Point mutations in a minibinder against a cytochrome P460 domain-containing protein

The starting design is a 63-residue minibinder with four helices and a short C-terminal tail, modelled against a cytochrome P460 domain-containing protein from Pseudomonadota.

Target sequence: MSKAAWFLALTLIASAAVAGDERIAFPSDYKSTFTNYLNLDRIQNEDQIIHLFANDTAIEAAQAGRELPNGSVLVGEIYAARKDENGKVQKSSLGLRIRDKLAAVAVMQKGENWGAAMPEDLRNGDWDFAIFSPEGKRLEKDLNACRQCHAPLAGTQHLFSLEHLAR

Starting design: DEEEIKKLYEKLKRMMKEAGDFEDFAANNPEFWKIYRKIIKMIKKNPSESYRNYWKELKKMAI

The two are predicted to dock like this:
Amino acid sequence: MSKAAWFLALTLIASAAVAGDERIAFPSDYKSTFTNYLNLDRIQNEDQIIHLFANDTAIEAAQAGRELPNGSVLVGEIYAARKDENGKVQKSSLGLRIRDKLAAVAVMQKGENWGAAMPEDLRNGDWDFAIFSPEGKRLEKDLNACRQCHAPLAGTQHLFSLEHLAR
Amino acid sequence: DEEEIKKLYEKLKRMMKEAGDFEDFAANNPEFWKIYRKIIKMIKKNPSESYRNYWKELKKMAI
């Protein structure tokens, strides 16, 4: 048996662990080509604001009342919220957080059979997740927090914001 | 039922408020996910107006 056969076997085992977030490219043109459809103060982090974008594939399916197809891409711009001199989150006179610097860019993308290898409690249909720096550099984060939060939402296609996509 | 979901939701909110880095907290806290999943299950099972209000609040987790 050749050394190449052993190398191929080891390569197959290793690639399964990384395939999740590497399937998702940073959508570098999202600010100009996606639709910003929802902005809000996040409840799980009192000092964060999120701005949500979706590509036309996702928007058109949602408006038609159809399941979002493979190739749907959602982007979440995660901003820090402005803090006062005592480190407390500032609120505007309208009771809203005030945007400070962009901290991260989260991406959800749906691809054919992407959920097949996921454990059931981490499976989000064929959605998967990635997170990037503001400059588009892939971040090494535990994406299972994303998967666990979205997994029980099958009735709304694993999305918190589906209603707003279908505007 | 409504008193139970209220208690669970208030506990969930306290856990999120007391978390430093939420991603770190969530990765190491199976009780959080247990409570979260129970609330979601209760909302799905009993779609009353008061239960829909809890869903409206949870949607602010966003994306």

Binder helices 1 and 2 meet the target's I43–Q44 loop through M16 and F22. Helix 3 lies along target A145–P152, and helix 4 touches target L153, F160 and E163 as well as the I43 loop. The tail reaches the target strands carrying L40, L52 and M108. Every structure described here, and every gain, loss or neutral effect, is a computational estimate rather than a measurement. Each candidate is compared with the parent, the best design up to that point.

Candidate 1. A62G removes the methyl group of a tail residue that rests against target L40. Predicted binding strength is higher than for the starting design, and the candidate becomes the parent. G62 only grazes target L40, I50, L52, F160 and S161, but its neighbours gain hydrogen bonds through their backbones, M61 to target R42 and I63 to target S161. Glycine's small size and flexibility probably let the tail settle into a narrow space.

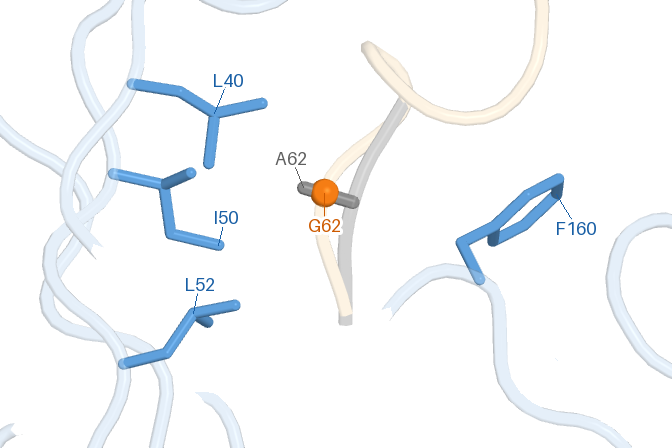
A62G beside target L40, I50, L52 and F160, with the old side chain gray, the new one orange and target residues blue. In every panel, a dashed line is a polar contact in that particular model; some don't hold up in repeat predictions, and the text doesn't count them.

Candidate 2. K59Q replaces a helix 4 lysine that forms a salt bridge with target E163. With this mutation, predicted binding goes up sharply, and the new parent carries A62G + K59Q. Q59 hydrogen-bonds to the backbone of target F160. Binder I63 adds contact with target G76 and a main-chain hydrogen bond with S161, while M61 leaves target C149. The shorter, neutral amide may position the tail better than an exposed salt bridge does.

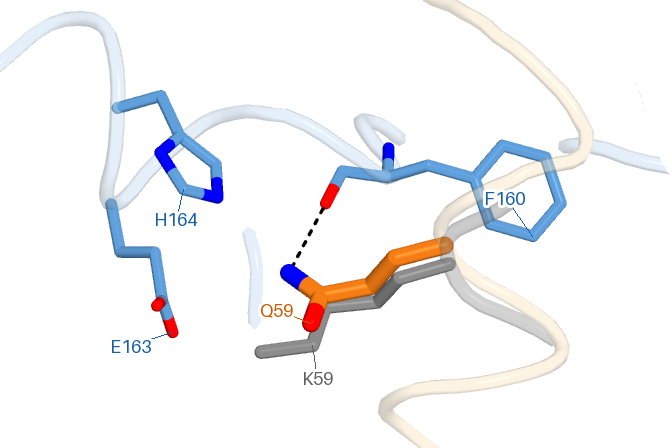
K59Q with target F160, E163 and H164.

Candidate 3. G62L puts a branched side chain where glycine skims target L40, I50, L52, F160 and S161. The computed verdict is a severely impaired binder. The candidate cannot be placed reliably on the target, so its contacts are unknown. Since glycine also outperforms alanine, the position probably has little room for a side chain, despite its hydrophobic surroundings.

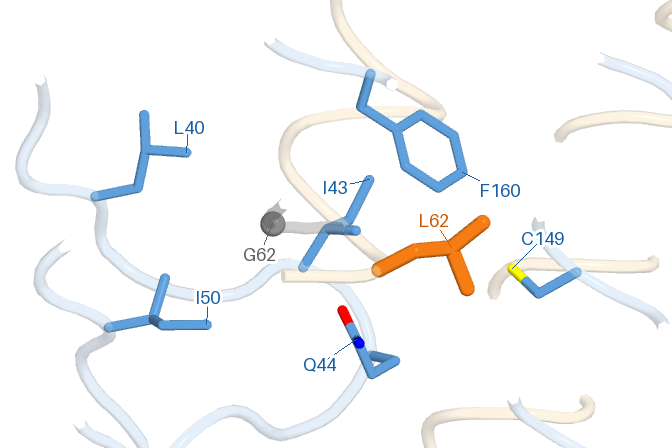
G62L, laid onto the parent's pose, with target L40, I43, Q44, I50, C149 and F160.

Candidate 4. L58F enlarges a helix 4 residue that makes only glancing contact with target F160. The mutation has essentially no effect on predicted binding, and the parent is kept. F58 sits more fully against F160, while binder I63 loses contact with target L52. The extra aromatic contact appears to bring no net benefit.

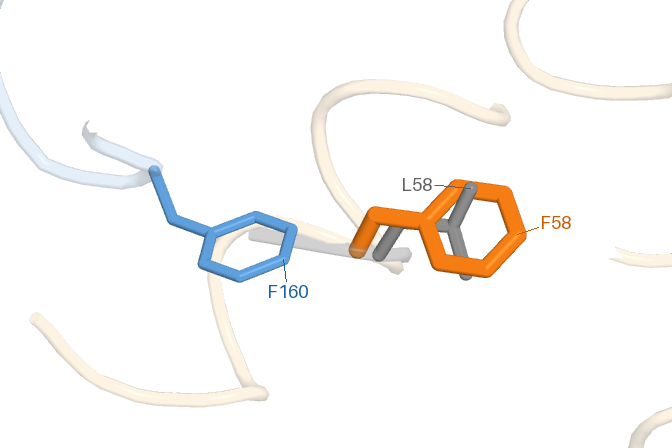
L58F with target F160.

Candidate 5. I63L changes the terminal residue, which nestles among target L52, L74, G76 and M108 and hydrogen-bonds through its backbone to F160 and S161. With leucine included, the binder is expected to track the parent closely, and isoleucine stays. L63 retains all of these interactions except the G76 contact. The pocket seems indifferent to where the side chain branches.

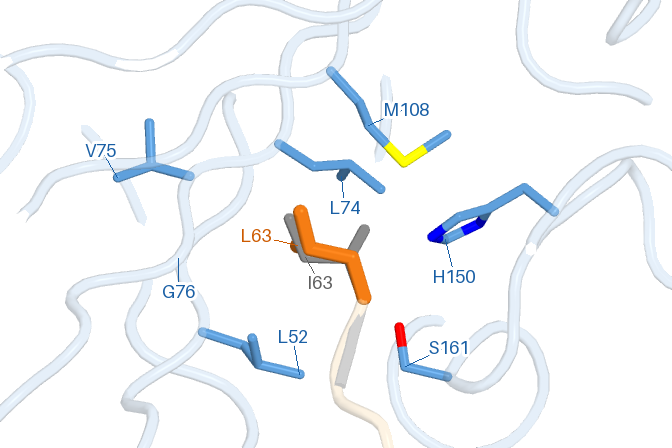
I63L with target L52, L74, V75, G76, M108, H150 and S161.

Candidate 6. F22H exchanges the helix 2 phenyl ring lying against target Q44 for a smaller, polar ring. The resulting sequence is predicted to bind far more loosely. H22 makes no lasting target contact. Binder M16 also loses target I43, K44 loses its hydrogen bond to target P152, and I63 loses target G76. Such scattered losses suggest that F22 helps support the binding face as a whole.

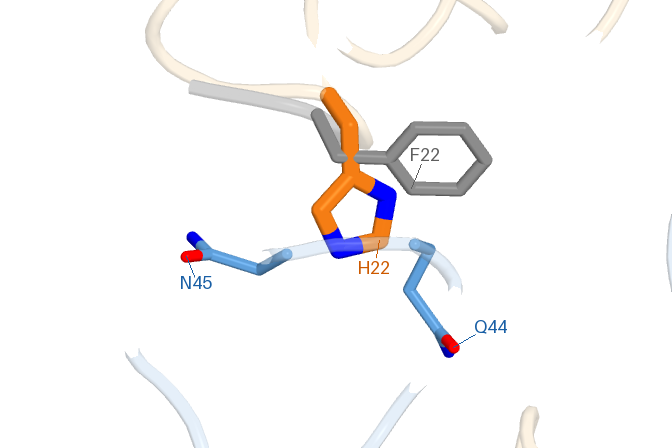
F22H with target Q44 and N45.

Candidate 7. Y36K replaces a helix 3 tyrosine that covers target C149 and P152 and hydrogen-bonds to the C149 backbone. Modelled binding strength is much lower than for the parent, and no dependable bound arrangement emerges. Lysine lacks the flat ring and its hydroxyl, and it would probably bring a charge onto a largely nonpolar patch.

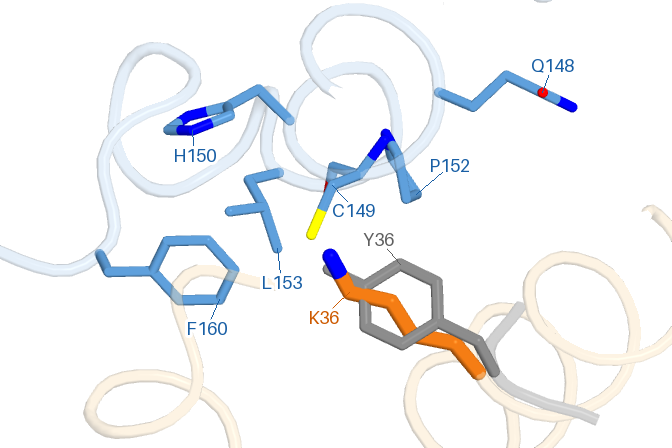
Y36K, laid onto the parent's pose, with target Q148, C149, H150, P152, L153 and F160.

Candidate 8. I63S puts a small polar residue in place of the isoleucine held by target L52, L74, G76 and M108. Predicted binding goes down steeply. S63 leaves the pocket and its hydrogen bonds with F160 and S161, lying instead against target L40 with a backbone hydrogen bond to Q44. Binder I40 loses target L153, and M61 loses its bond to target R42. New polar links, from binder F22 to target N45 and from binder E23 to target R42, do not compensate. A sizeable hydrophobic side chain appears necessary to anchor the tail.

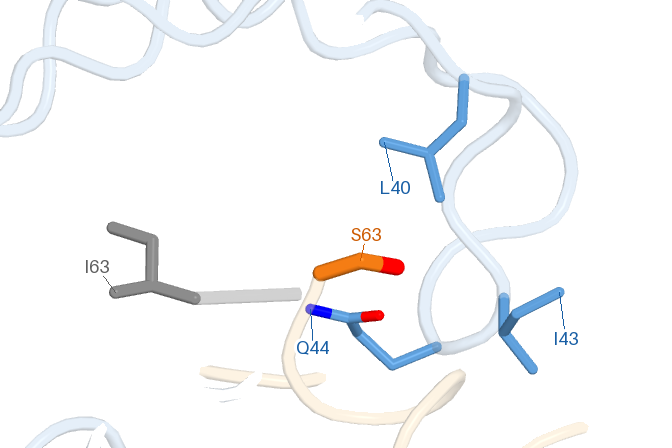
I63S with target L40, I43 and Q44, the parent being laid onto the new pose.

Candidate 9. M61W enlarges the helix 4 methionine that touches target I43, Q44 and F160 and hydrogen-bonds through its backbone to R42 and Q44. The prediction is a greatly impaired binder. W61 keeps those nonpolar contacts and adds target C149, but loses the R42 bond. Binder M16 loses target I43, and I63 gains target V75 while giving up G76 and the main-chain bond with S161. The rigid indole probably displaces neighbours that flexible methionine accommodates.

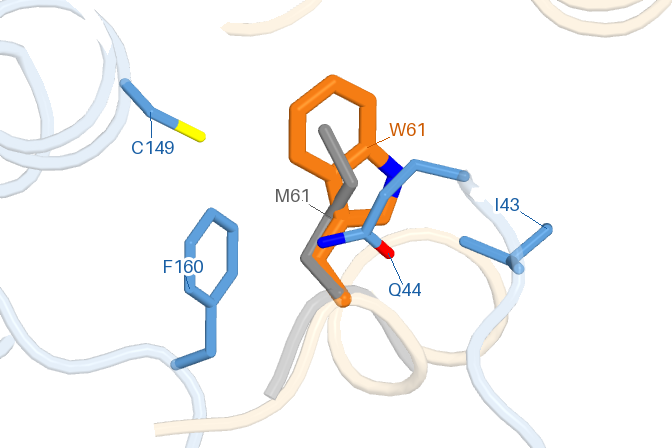
M61W with target I43, Q44, C149 and F160.

Candidate 10. W33G removes a helix 3 tryptophan that spreads over target A145, Q148 and C149 and hydrogen-bonds to Q148. The mutation leaves predicted binding about unchanged, and the parent is kept. G33 has no persistent target contact, although the backbone of binder A26 gains a hydrogen bond to Q148. That bond may offset part of the loss, but the contacts do not fully explain why so large a side chain is dispensable.

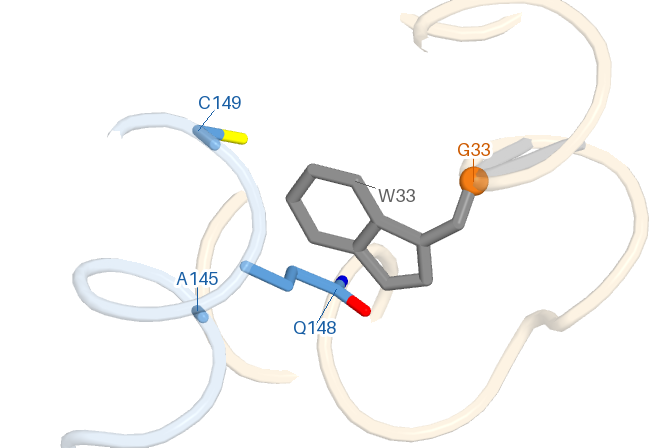
W33G with target A145, Q148 and C149.

Candidate 11. Y36I substitutes an aliphatic residue for the tyrosine that contacts target C149 and P152 and bonds to the C149 backbone. A binder carrying it is expected to underperform the parent by a wide margin. I36 only brushes C149, and binder I63 loses target G76 and the main-chain bond with S161. Together with the lysine result, this suggests that the site needs tyrosine's ring, reach or hydroxyl, though the two candidates do not separate these features.

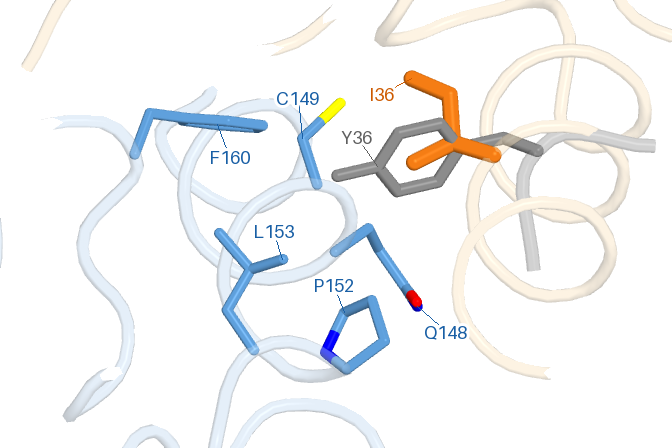
Y36I with target Q148, C149, P152, L153 and F160.

Candidate 12. E23P introduces proline into helix 2, where glutamate leans on target A145. This sequence binds more loosely in the prediction. P23 retains only faint contact with A145. Binder A27 and M61 gain target D142 and C149, respectively, but I63 loses target G76 and its main-chain bonds with both F160 and S161. Proline may alter the helix and shift the binder enough to disturb the tail.

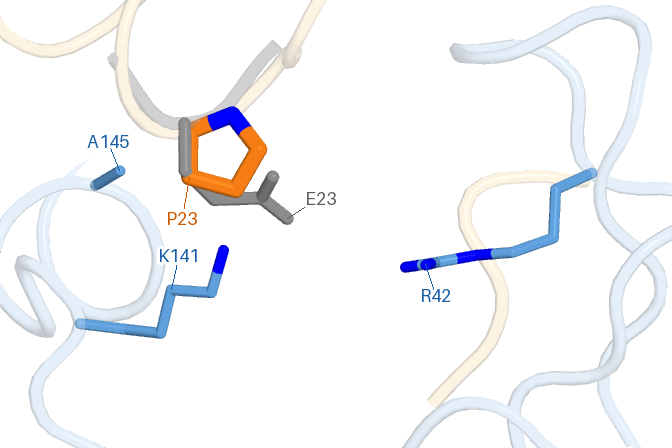
E23P with target R42, K141 and A145.

Candidate 13. I40K places a charge at the helix 3 position that rests on target P152 and L153. Computed binding strength falls far below the parent's, and the bound geometry is too uncertain to interpret. Both target residues are nonpolar, so lysine would probably sacrifice a close hydrophobic fit with no partner for its charge.

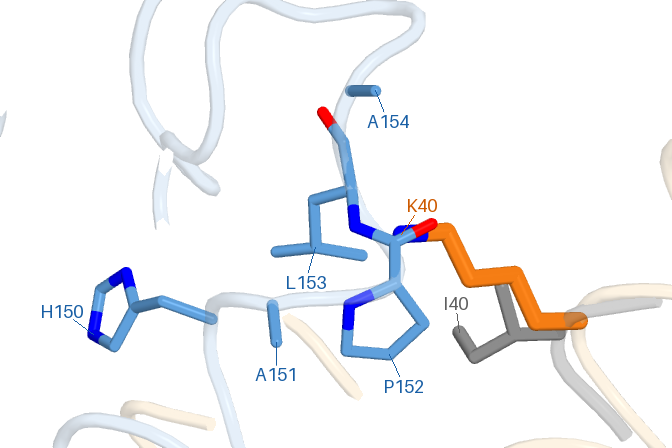
I40K, laid onto the parent's pose, with target H150, A151, P152, L153 and A154.

Candidate 14. Q59R restores a positive charge where glutamine hydrogen-bonds to the backbone of target F160. Predicted binding drops sharply. R59 lies against F160 without that bond and forms no salt bridge with target E163. Binder I63 loses target G76 and the main-chain bond with S161, and M16 loses target I43. Binder A27 gains contact with target D142 and R37 bonds to target Q148, without making up the deficit. Both long cations fare worse than glutamine, which suggests that its backbone hydrogen bond matters more than charge pairing.

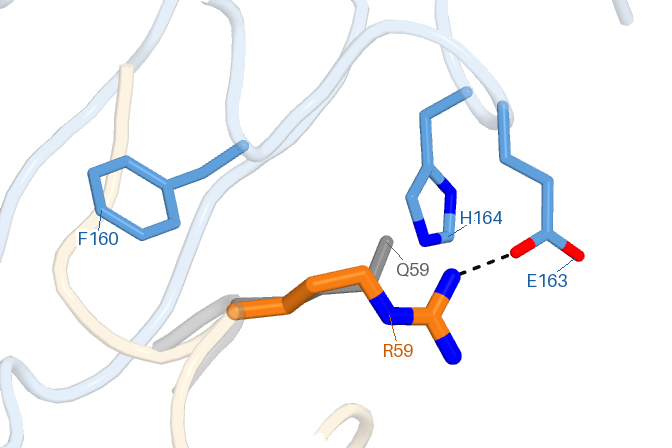
Q59R with target F160, E163 and H164.

Candidate 15. I63M gives a longer, unbranched side chain to the residue seated among target L52, L74, G76 and M108. The modelled result is an equivalent binder, so the parent stands. M63 keeps the backbone hydrogen bonds and trades G76 for target V75, A106 and V107. Isoleucine, leucine and methionine all seem to fill the pocket adequately, and reaching further adds no evident advantage.

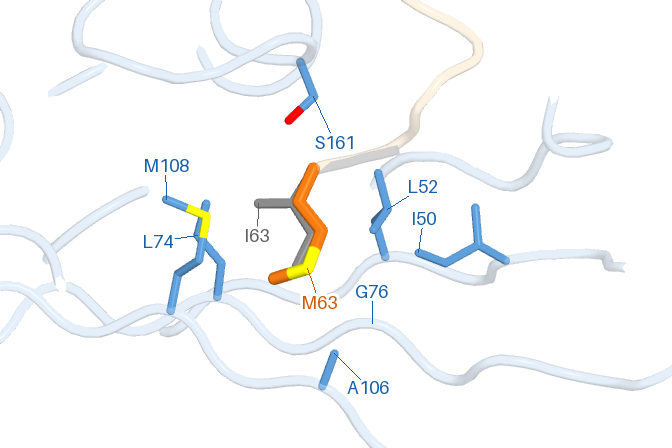
I63M with target I50, L52, L74, G76, A106, M108 and S161.

Candidate 16. K60R alters a helix 4 residue that lies against target I43 and shares a main-chain hydrogen bond with it. The mutation has no appreciable effect on computed binding and is not carried forward. R60 preserves both interactions, although binder K44 loses its bond to target P152 and I63 loses target L52. Either long side chain can presumably cover I43 while the backbone supplies the hydrogen bond.

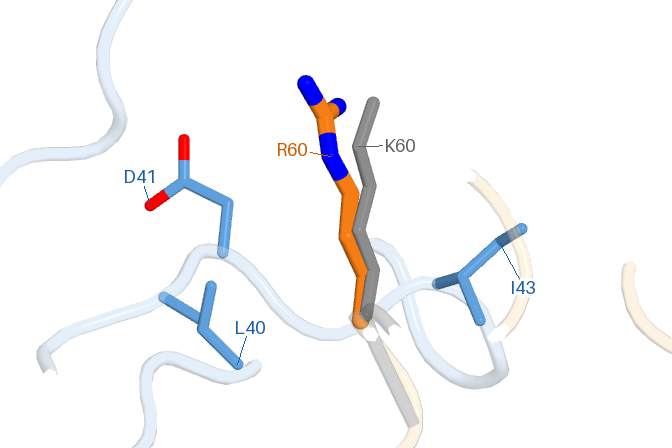
K60R with target L40, D41 and I43.

Candidate 17. F22L replaces the ring against target Q44 with a smaller nonpolar group. With leucine here, the binder is expected to underperform the parent. L22 has no sustained target contact. Binder E23 gains target K141, but I63 loses target G76 and its main-chain bonds with F160 and S161. The penalty is milder than with histidine, suggesting that hydrophobicity helps but that phenylalanine's size and shape also count.

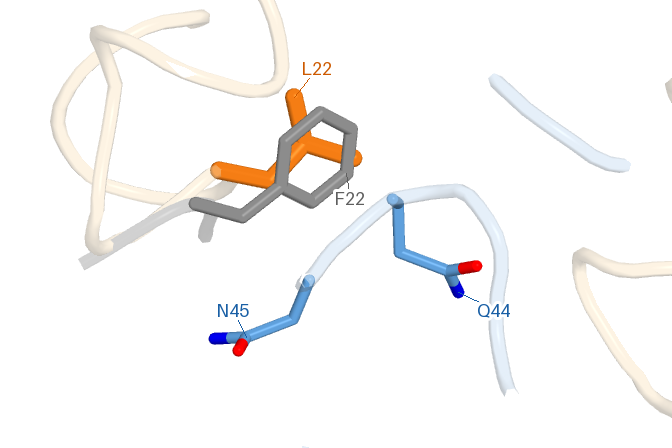
F22L with target Q44 and N45.

Candidate 18. M16A shortens the helix 1 residue that reaches target I43 and Q44. The sequence is predicted to bind much more loosely. A16 makes only marginal contact with Q44, and binder I63 again loses target G76 and the main-chain bond with S161. Methionine's length probably lets helix 1 brace the target loop that the end of helix 4 also grips.

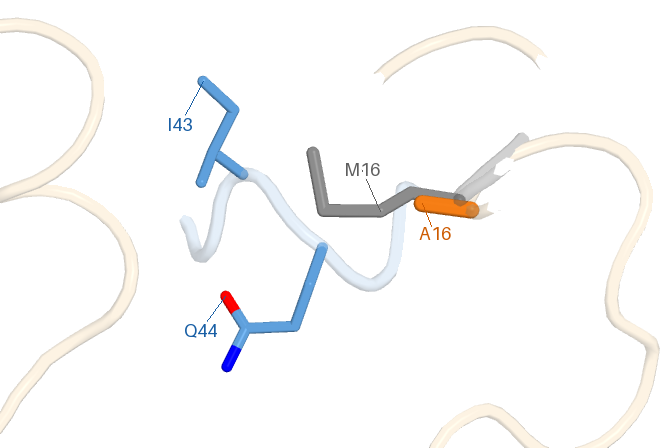
M16A with target I43 and Q44.

Candidate 19. I40F puts an aromatic ring in place of the binder isoleucine on target P152 and L153. Predicted binding strength is much lower than for the parent. F40 still contacts both residues, but binder K44 loses its bond to the P152 backbone, and I63 loses target G76 and the main-chain bond with S161. The larger ring may push helix 3 out of position. With the lysine result, this points to a site that selects for both size and nonpolar character.

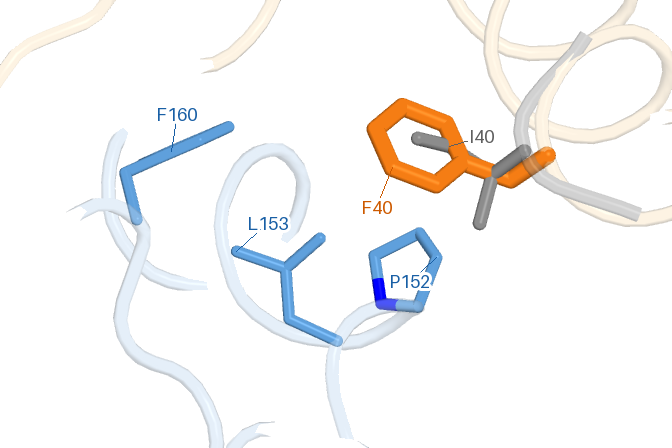
I40F with target P152, L153 and F160.

The best design overall is candidate 2, carrying A62G + K59Q. Its predicted binding is far stronger than that of the starting design, and its interface is modelled with confidence.

Final design: DEEEIKKLYEKLKRMMKEAGDFEDFAANNPEFWKIYRKIIKMIKKNPSESYRNYWKELQKMGI

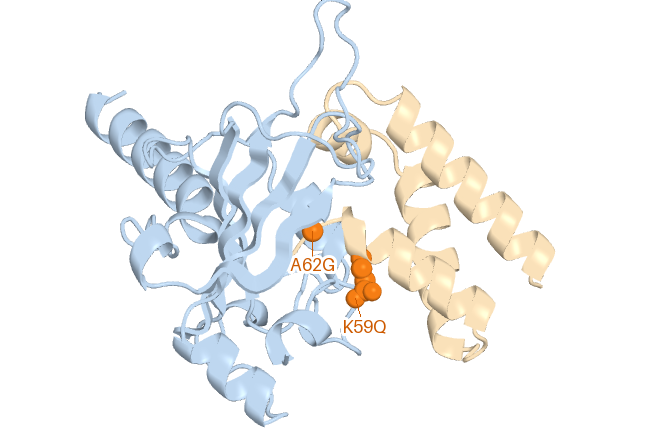
The whole final complex, with the target pale blue, the binder pale orange and the side chains that differ from the start as orange spheres.

The predictions favor a binder whose C-terminal end fits closely between the target's R42–Q44 and F160–S161 loops. That means glutamine at binder position 59 to bond with the F160 backbone, methionine at 61, glycine at 62, and isoleucine, leucine or methionine at 63 for the pocket formed by target L52, L74 and M108. The tail's main-chain bond with S161 is lost in many of the weaker candidates, even when the mutation lies far away.

Elsewhere, the predictions favor binder M16 and F22 against the target's I43–Q44 loop, Y36 on target C149 and P152, and a compact nonpolar I40 on target P152 and L153. The substitutions tried at binder positions 33, 58 and 60 make little difference. The changes to avoid are positive charge at 36, 40 or 59, added bulk at 40, 61 or 62, smaller side chains at 16, 22 or 36, proline at 23, and a small polar residue at 63. In these models, additional contacts are no guarantee of stronger binding, particularly when they come at the expense of the tail's fit.